Changing a minibinder against a transglutaminase-like protease

The surface our binder covers is a set of beta strands and neighbouring loops on a transglutaminase-like putative cysteine protease from Alphaproteobacteria. The binder, 65 residues long, pairs its first strand with a target strand and lays a helix alongside.

Here is the target: MQRSHARQHPVEDLPDDVLTYLLGSRYCDTQKLSDTAWSLFGNVPEGWARVQAIVDYVHNRITFGYGFARATRTASEAFQEQVGVCRDFAHLAVTLCRCMNIPARYCTGYLGDIGVPPVDAPMDFSAWFQVYLSGRWWTFDARHNLPRIGRILMATGRDATDVAMVTSFGPSCLTGFKVITDEVVPA

And here is our starting binder: SDYTYYKQIQEWDFLAPGGRTFPVIPVRRFRVRRDGDLDAVIQAEAEKVFAEVRREVARRLAAGR

The predicted pose of the binder on its target:
Amino acid sequence: MQRSHARQHPVEDLPDDVLTYLLGSRYCDTQKLSDTAWSLFGNVPEGWARVQAIVDYVHNRITFGYGFARATRTASEAFQEQVGVCRDFAHLAVTLCRCMNIPARYCTGYLGDIGVPPVDAPMDFSAWFQVYLSGRWWTFDARHNLPRIGRILMATGRDATDVAMVTSFGPSCLTGFKVITDEVVPA
Amino acid sequence: SDYTYYKQIQEWDFLAPGGRTFPVIPVRRFRVRRDGDLDAVIQAEAEKVFAEVRREVARRLAAGR
């Protein structure tokens, strides 16, 4: 199936374990953005096209800057303030999708380099999101506004609250992570 | 060939109770069809790596290292 043909499910057809991703959460305050979302996207065709319109909107609405980080910012606050970091792009996009009855979940992980010479630079933790269309989860990233190749997904959840503790491994703590992926010859 | 072949090295750095640090460094080899979805294959491999890292961390902590 081509990605652009992925279709939104009627809510009654969604699997039970997907339904939680239609609901508002601490940082994804759907109740504050529902009217806005329907005003902006109600006339965009359902499915992939509507999700892409949401991604394009969020990409252009929020100005990225590390100095704008605020751990308490909700999606409605990001919408109003128009500044943020990757978490804010992801929270707003997730919230707008959920307002339009598209299951969406928050993702955190690393962005890796592929097919390039090794570079001695640490990779940043990043945030993006996924949506449920045509029976599967599809990755979107409103900050970069295109799928980035080589992502390492570490956690998913309703919003940043769910993923904050996933890097814990029993009584130990993850303090660093890096990945190098290189093309090789089979023999 | 219909495939592109990859080697992936991950370094996971942990801080144990008591202040010791240790790495877990899985190495994965995988292939992707040239017309295939590289990100989907990478994610499937990452899920296997996550399970392996959790087991190795548990082993290291049980051994007191």

Every structure and every effect on binding is a computer's prediction, with nothing measured. We compare each mutant with the reference, the best design so far. Residues belong to the binder unless I call them the target's.

1. All told, the K7I, Q10N, E11Q mutant is predicted to bind more weakly. On the first strand, position 7 loses its backbone hydrogen bond to target D182, and position 11 its salt bridge to target K178. Y6 now pairs with target D182, suggesting that the strand has slipped out of register.

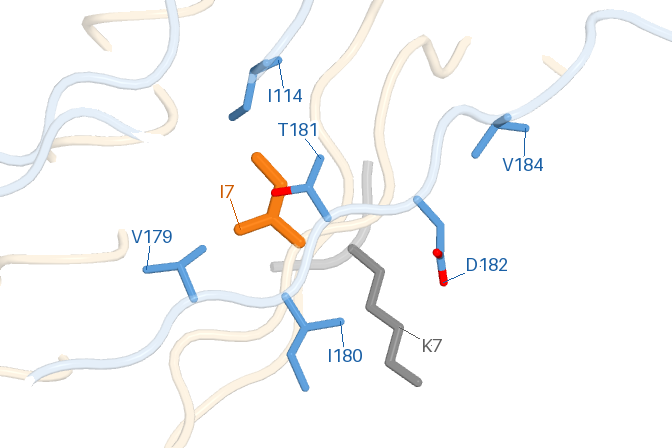
K7I near target T181, D182 and V184, with the old side chain gray, the new one orange and the target's residues blue. Here and below, any dashes link polar atoms that lie close in one sampled model; some don't hold up in repeat predictions, and the text doesn't count them.

2. Next come E11K, L38V and Q43E; relative to the reference, predicted binding is about unchanged. The salt bridge to target K178 goes but the backbone pairing stays, so the bridge seems dispensable. On the helix, the shorter V38 loses target I114, and E43 hydrogen-bonds to target Q130 instead of L153. We keep the starting design.

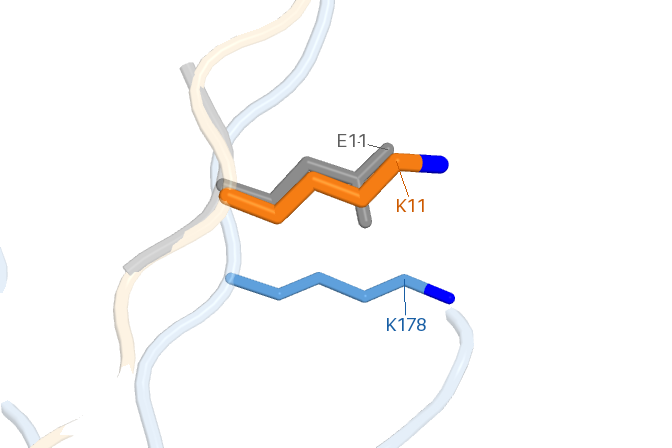
E11K beside target K178.

3. What E11Y, F30T and V57Q do to predicted binding is weaken it greatly. E11 normally pairs with target K178, while F30, on the third strand, and V57, on the helix, only graze the target. Making those two polar might disturb the fold, but the mutant cannot be placed reliably enough to tell.

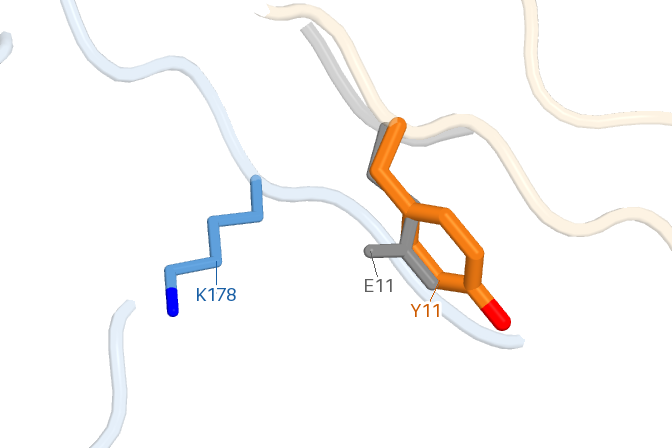
E11Y beside target K178.

4. In the I9T, D39Q, A46F mutant, predicted recognition of the target is better. Where alanine hardly reaches target I152, F46 extends from the helix onto target I152, M154 and F177. Q39 adds packing and a hydrogen bond to the backbone of target R151, and T9 preserves the strand pairing. Covering that hydrophobic patch plausibly helps, though no change is tested alone. This becomes the reference.

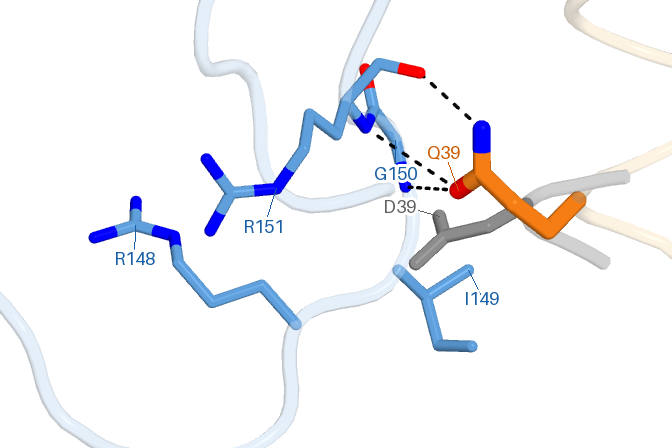
D39Q beside target R148, I149, G150 and R151.

5. All told, the Y6F, R29V, F30L mutant is expected to bind much the same. Without its hydroxyl, the ring at position 6 still rests on target I114, T181 and E183, and the two third-strand positions have little contact to lose. The reference stands.

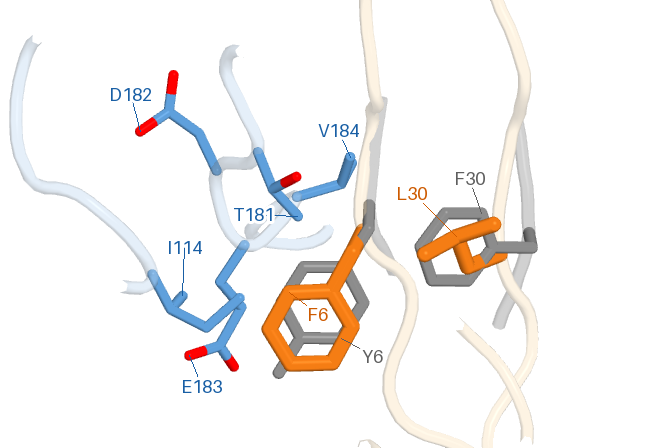
Y6F and F30L near target I114, T181 and E183.

6. Now Q8I and F50M; against the reference, modelled binding deteriorates. Isoleucine keeps target V179 but cannot make glutamine's hydrogen bond to target T181, which Y6 also leaves. M50 still meets target F169, with a flexible chain replacing a ring. Either change could be responsible.

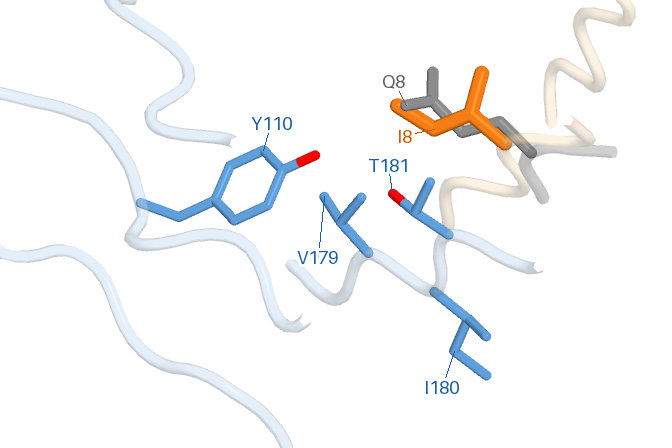
Q8I beside target V179, I180 and T181.

7. What F14W and Q43I do to computed binding is weaken it sharply. In the reference, F14 sits against target F169 and L174, and Q43 hydrogen-bonds to the backbone of target L153. Tryptophan may be too bulky, and isoleucine's side chain cannot make that bond, but with no dependable model of the complex these explanations are guesses.

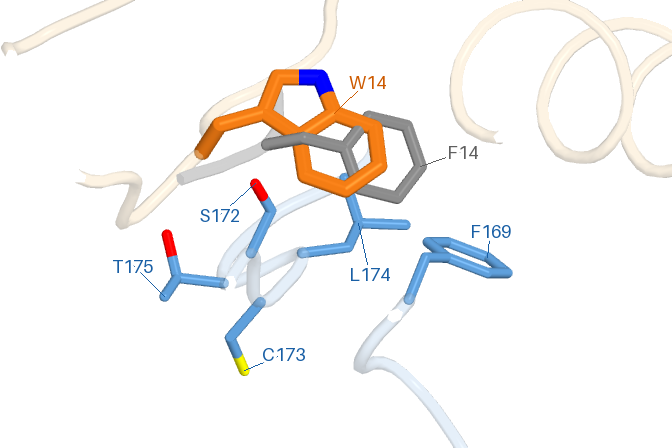
F14W beside target F169 and L174.

8. In the Y5F, Q8K mutant, predicted recognition is far poorer. The ring lying on target V184 and P186 loses its hydroxyl, and a positive charge replaces the neutral amide beside target V179 and T181. Burying that charge could be costly, although the mutant's placement is too uncertain to show it.

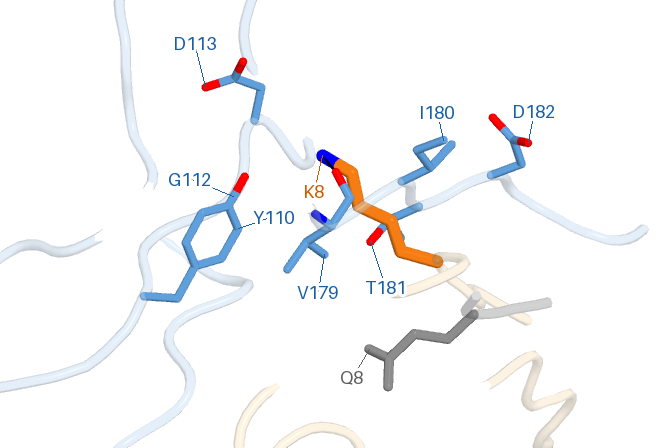
Q8K among target Y110, D113, V179 and T181.

9. All told, the F14P, F50Y, R54K mutant is predicted to bind more weakly. Proline, usually a poor fit in a strand, gives up the packing against target F169 and L174. On the helix, Y50 shifts from target F169 to M154, and K54 loses arginine's hydrogen bond to the backbone of target S168. Together, these probably loosen the hold on that target loop.

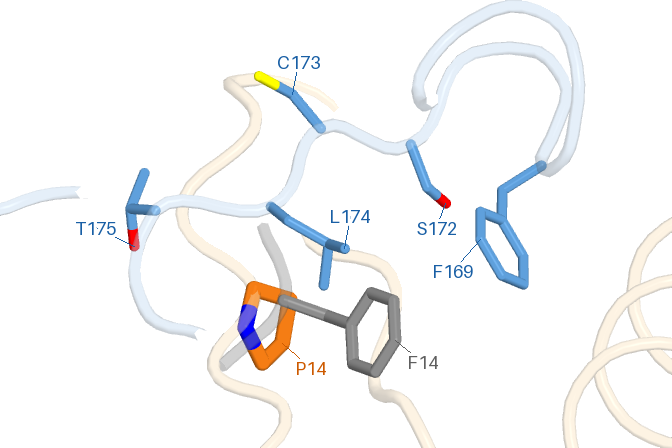
F14P beside target F169, C173 and L174.

10. Take K7R and W12F; relative to the reference, computed binding stays about level. R7 keeps the backbone bond to target D182 but leaves target V184. The smaller ring at position 12 loses target F169 while holding L174 and F177, so tryptophan's full bulk appears unnecessary. Neither change is kept.

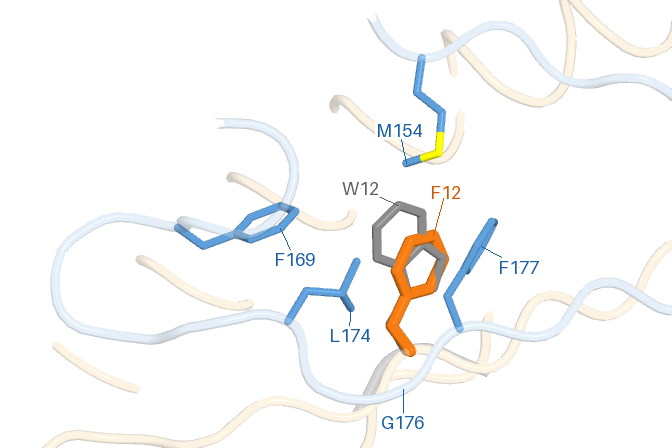
W12F beside target F169, L174 and F177.

11. What Q10L and W12L do to predicted binding is strengthen it. L10 offers target V179 a nonpolar partner, and L12 holds target L174 and F177 while releasing F169. E11, L15 and P17 gain packing, so perhaps the strand settles more snugly, even though Q8 loses its hydrogen bond to target T181. We cannot separate the leucines' effects, and both enter the new reference.

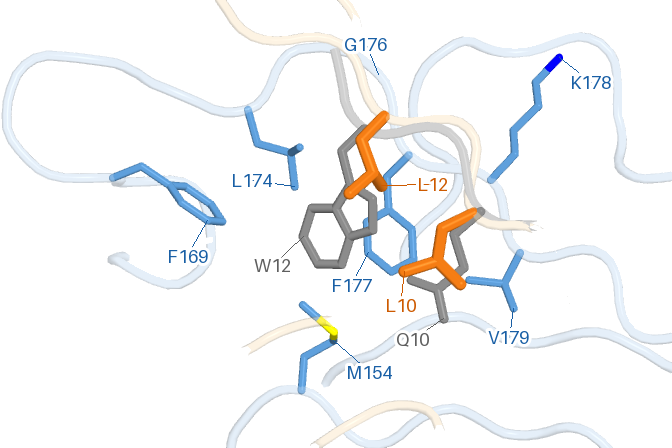
W12L and Q10L beside target L174, F177 and V179.

12. In the L12W, D13S, L61V mutant, modelled recognition is poorer. Tryptophan regains target F169, but the packing just gained by E11, L15 and P17 disappears, hinting that leucine fits better. S13 preserves the backbone bonds to target T175 and G176. The shorter V61, late in the helix, scarcely reaches target P171 and S172, which may also matter.

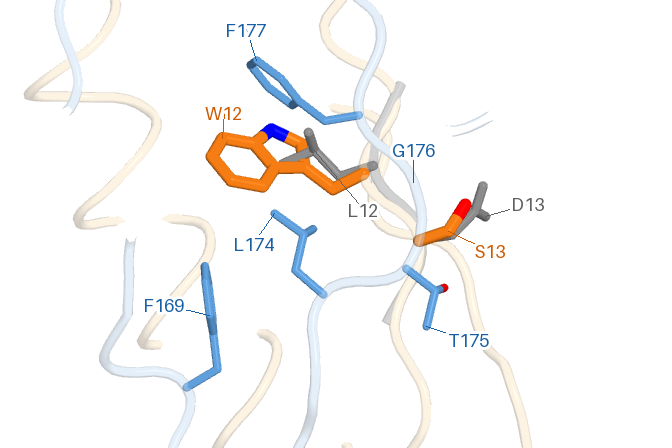
D13S and L12W near target F169, T175, G176 and F177.

13. All told, the D13V, F46W, R54F mutant is expected to bind far more weakly. V13 retains the strand pairing, and F54 still meets target F169. Both W46 and F50 lose target M154, so the larger ring may disturb the helix's fit. These modest shifts do not fully explain so large a drop.

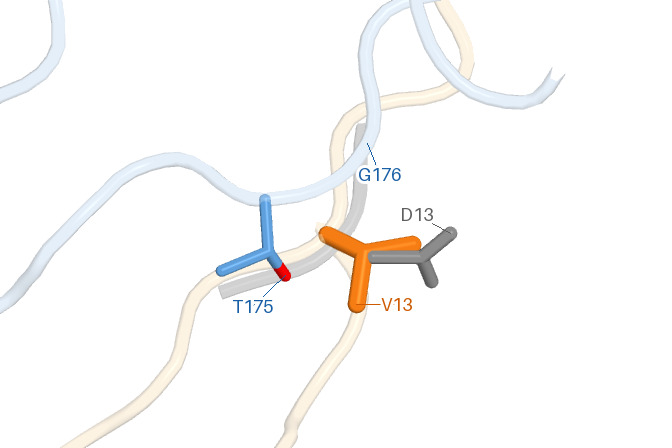
D13V beside target T175 and G176.

14. Consider D13V with F30P and F46N; against the reference, predicted binding deteriorates severely. Asparagine replaces the ring covering target I152, M154 and F177, and proline may disrupt the third strand. No trustworthy arrangement emerges, so we cannot assign blame or check whether V13 still pairs with the target.

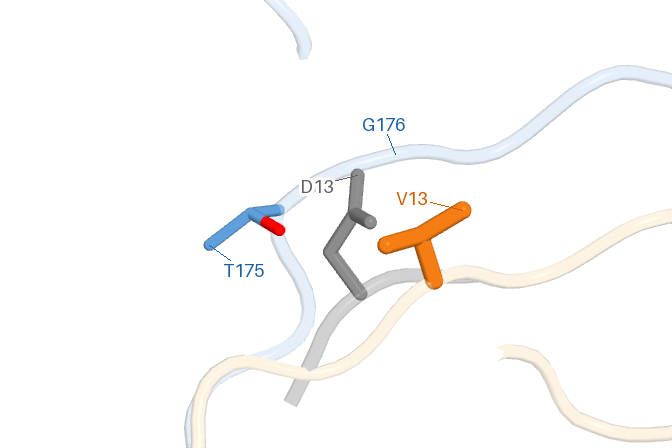
D13V with target T175 and G176.

15. What G18P, V49A and R54E do to predicted binding is strengthen it. Positions 18, in a loop, and 49, on the helix, make no lasting target contact before or after, and E54 lies against target F169 as arginine does. A16 gains target S172 as P17 loses it, and I42 gains target T181. Proline might stiffen the loop, but the contacts offer no clear explanation. This becomes the reference.

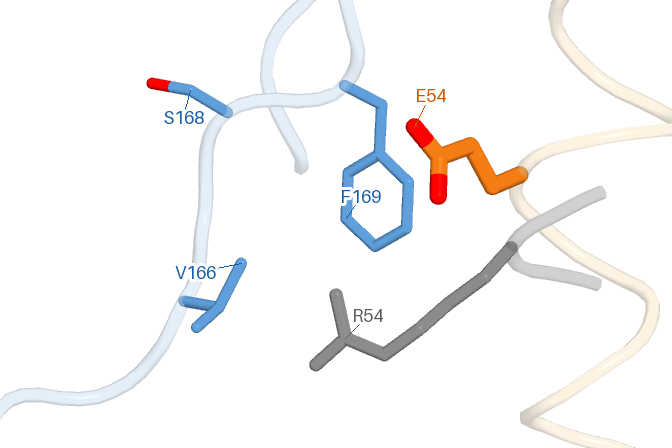
R54E near target V166, S168 and F169.

That mutant is our best overall, predicted to bind far better than the start, with a confidently modelled interface. It carries I9T, Q10L, W12L, G18P, D39Q, A46F, V49A and R54E.

Here is its sequence: SDYTYYKQTLELDFLAPPGRTFPVIPVRRFRVRRDGDLQAVIQAEFEKAFAEVEREVARRLAAGR

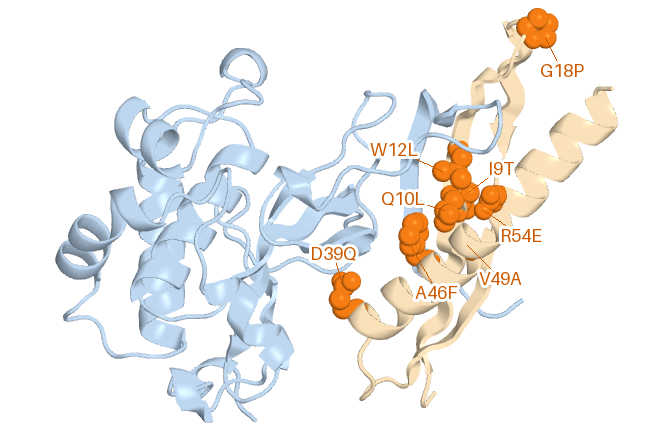
The whole final complex, with the target pale blue, the binder pale orange and side chains that differ from the start as orange spheres.

So what does this target want? The predictions favor a strand, positions 5 to 15, whose backbone stays in register with target V184 through C173. Along it, they favor leucines at 10 and 12, as a pair, against target V179, L174 and F177. The best design also keeps phenylalanine at 14 against target F169 and L174, and aromatic rings at 5 and 6.

On the helix, the favored arrangement has phenylalanines at 46 and 50 covering target I152, M154, F169 and F177, glutamines at 39 and 43 hydrogen-bonding to the target's backbone, and leucine at 61 reaching target P171. The salt bridge at 11 and the side-chain hydrogen bond at 8 appear optional.

Because the changes come in groups, the warnings are tentative. The predictions disfavor proline within strands, tryptophan at 14 or 46, lysine at 8, and polar replacements for the hydrophobic residues at 30, 46 and 57.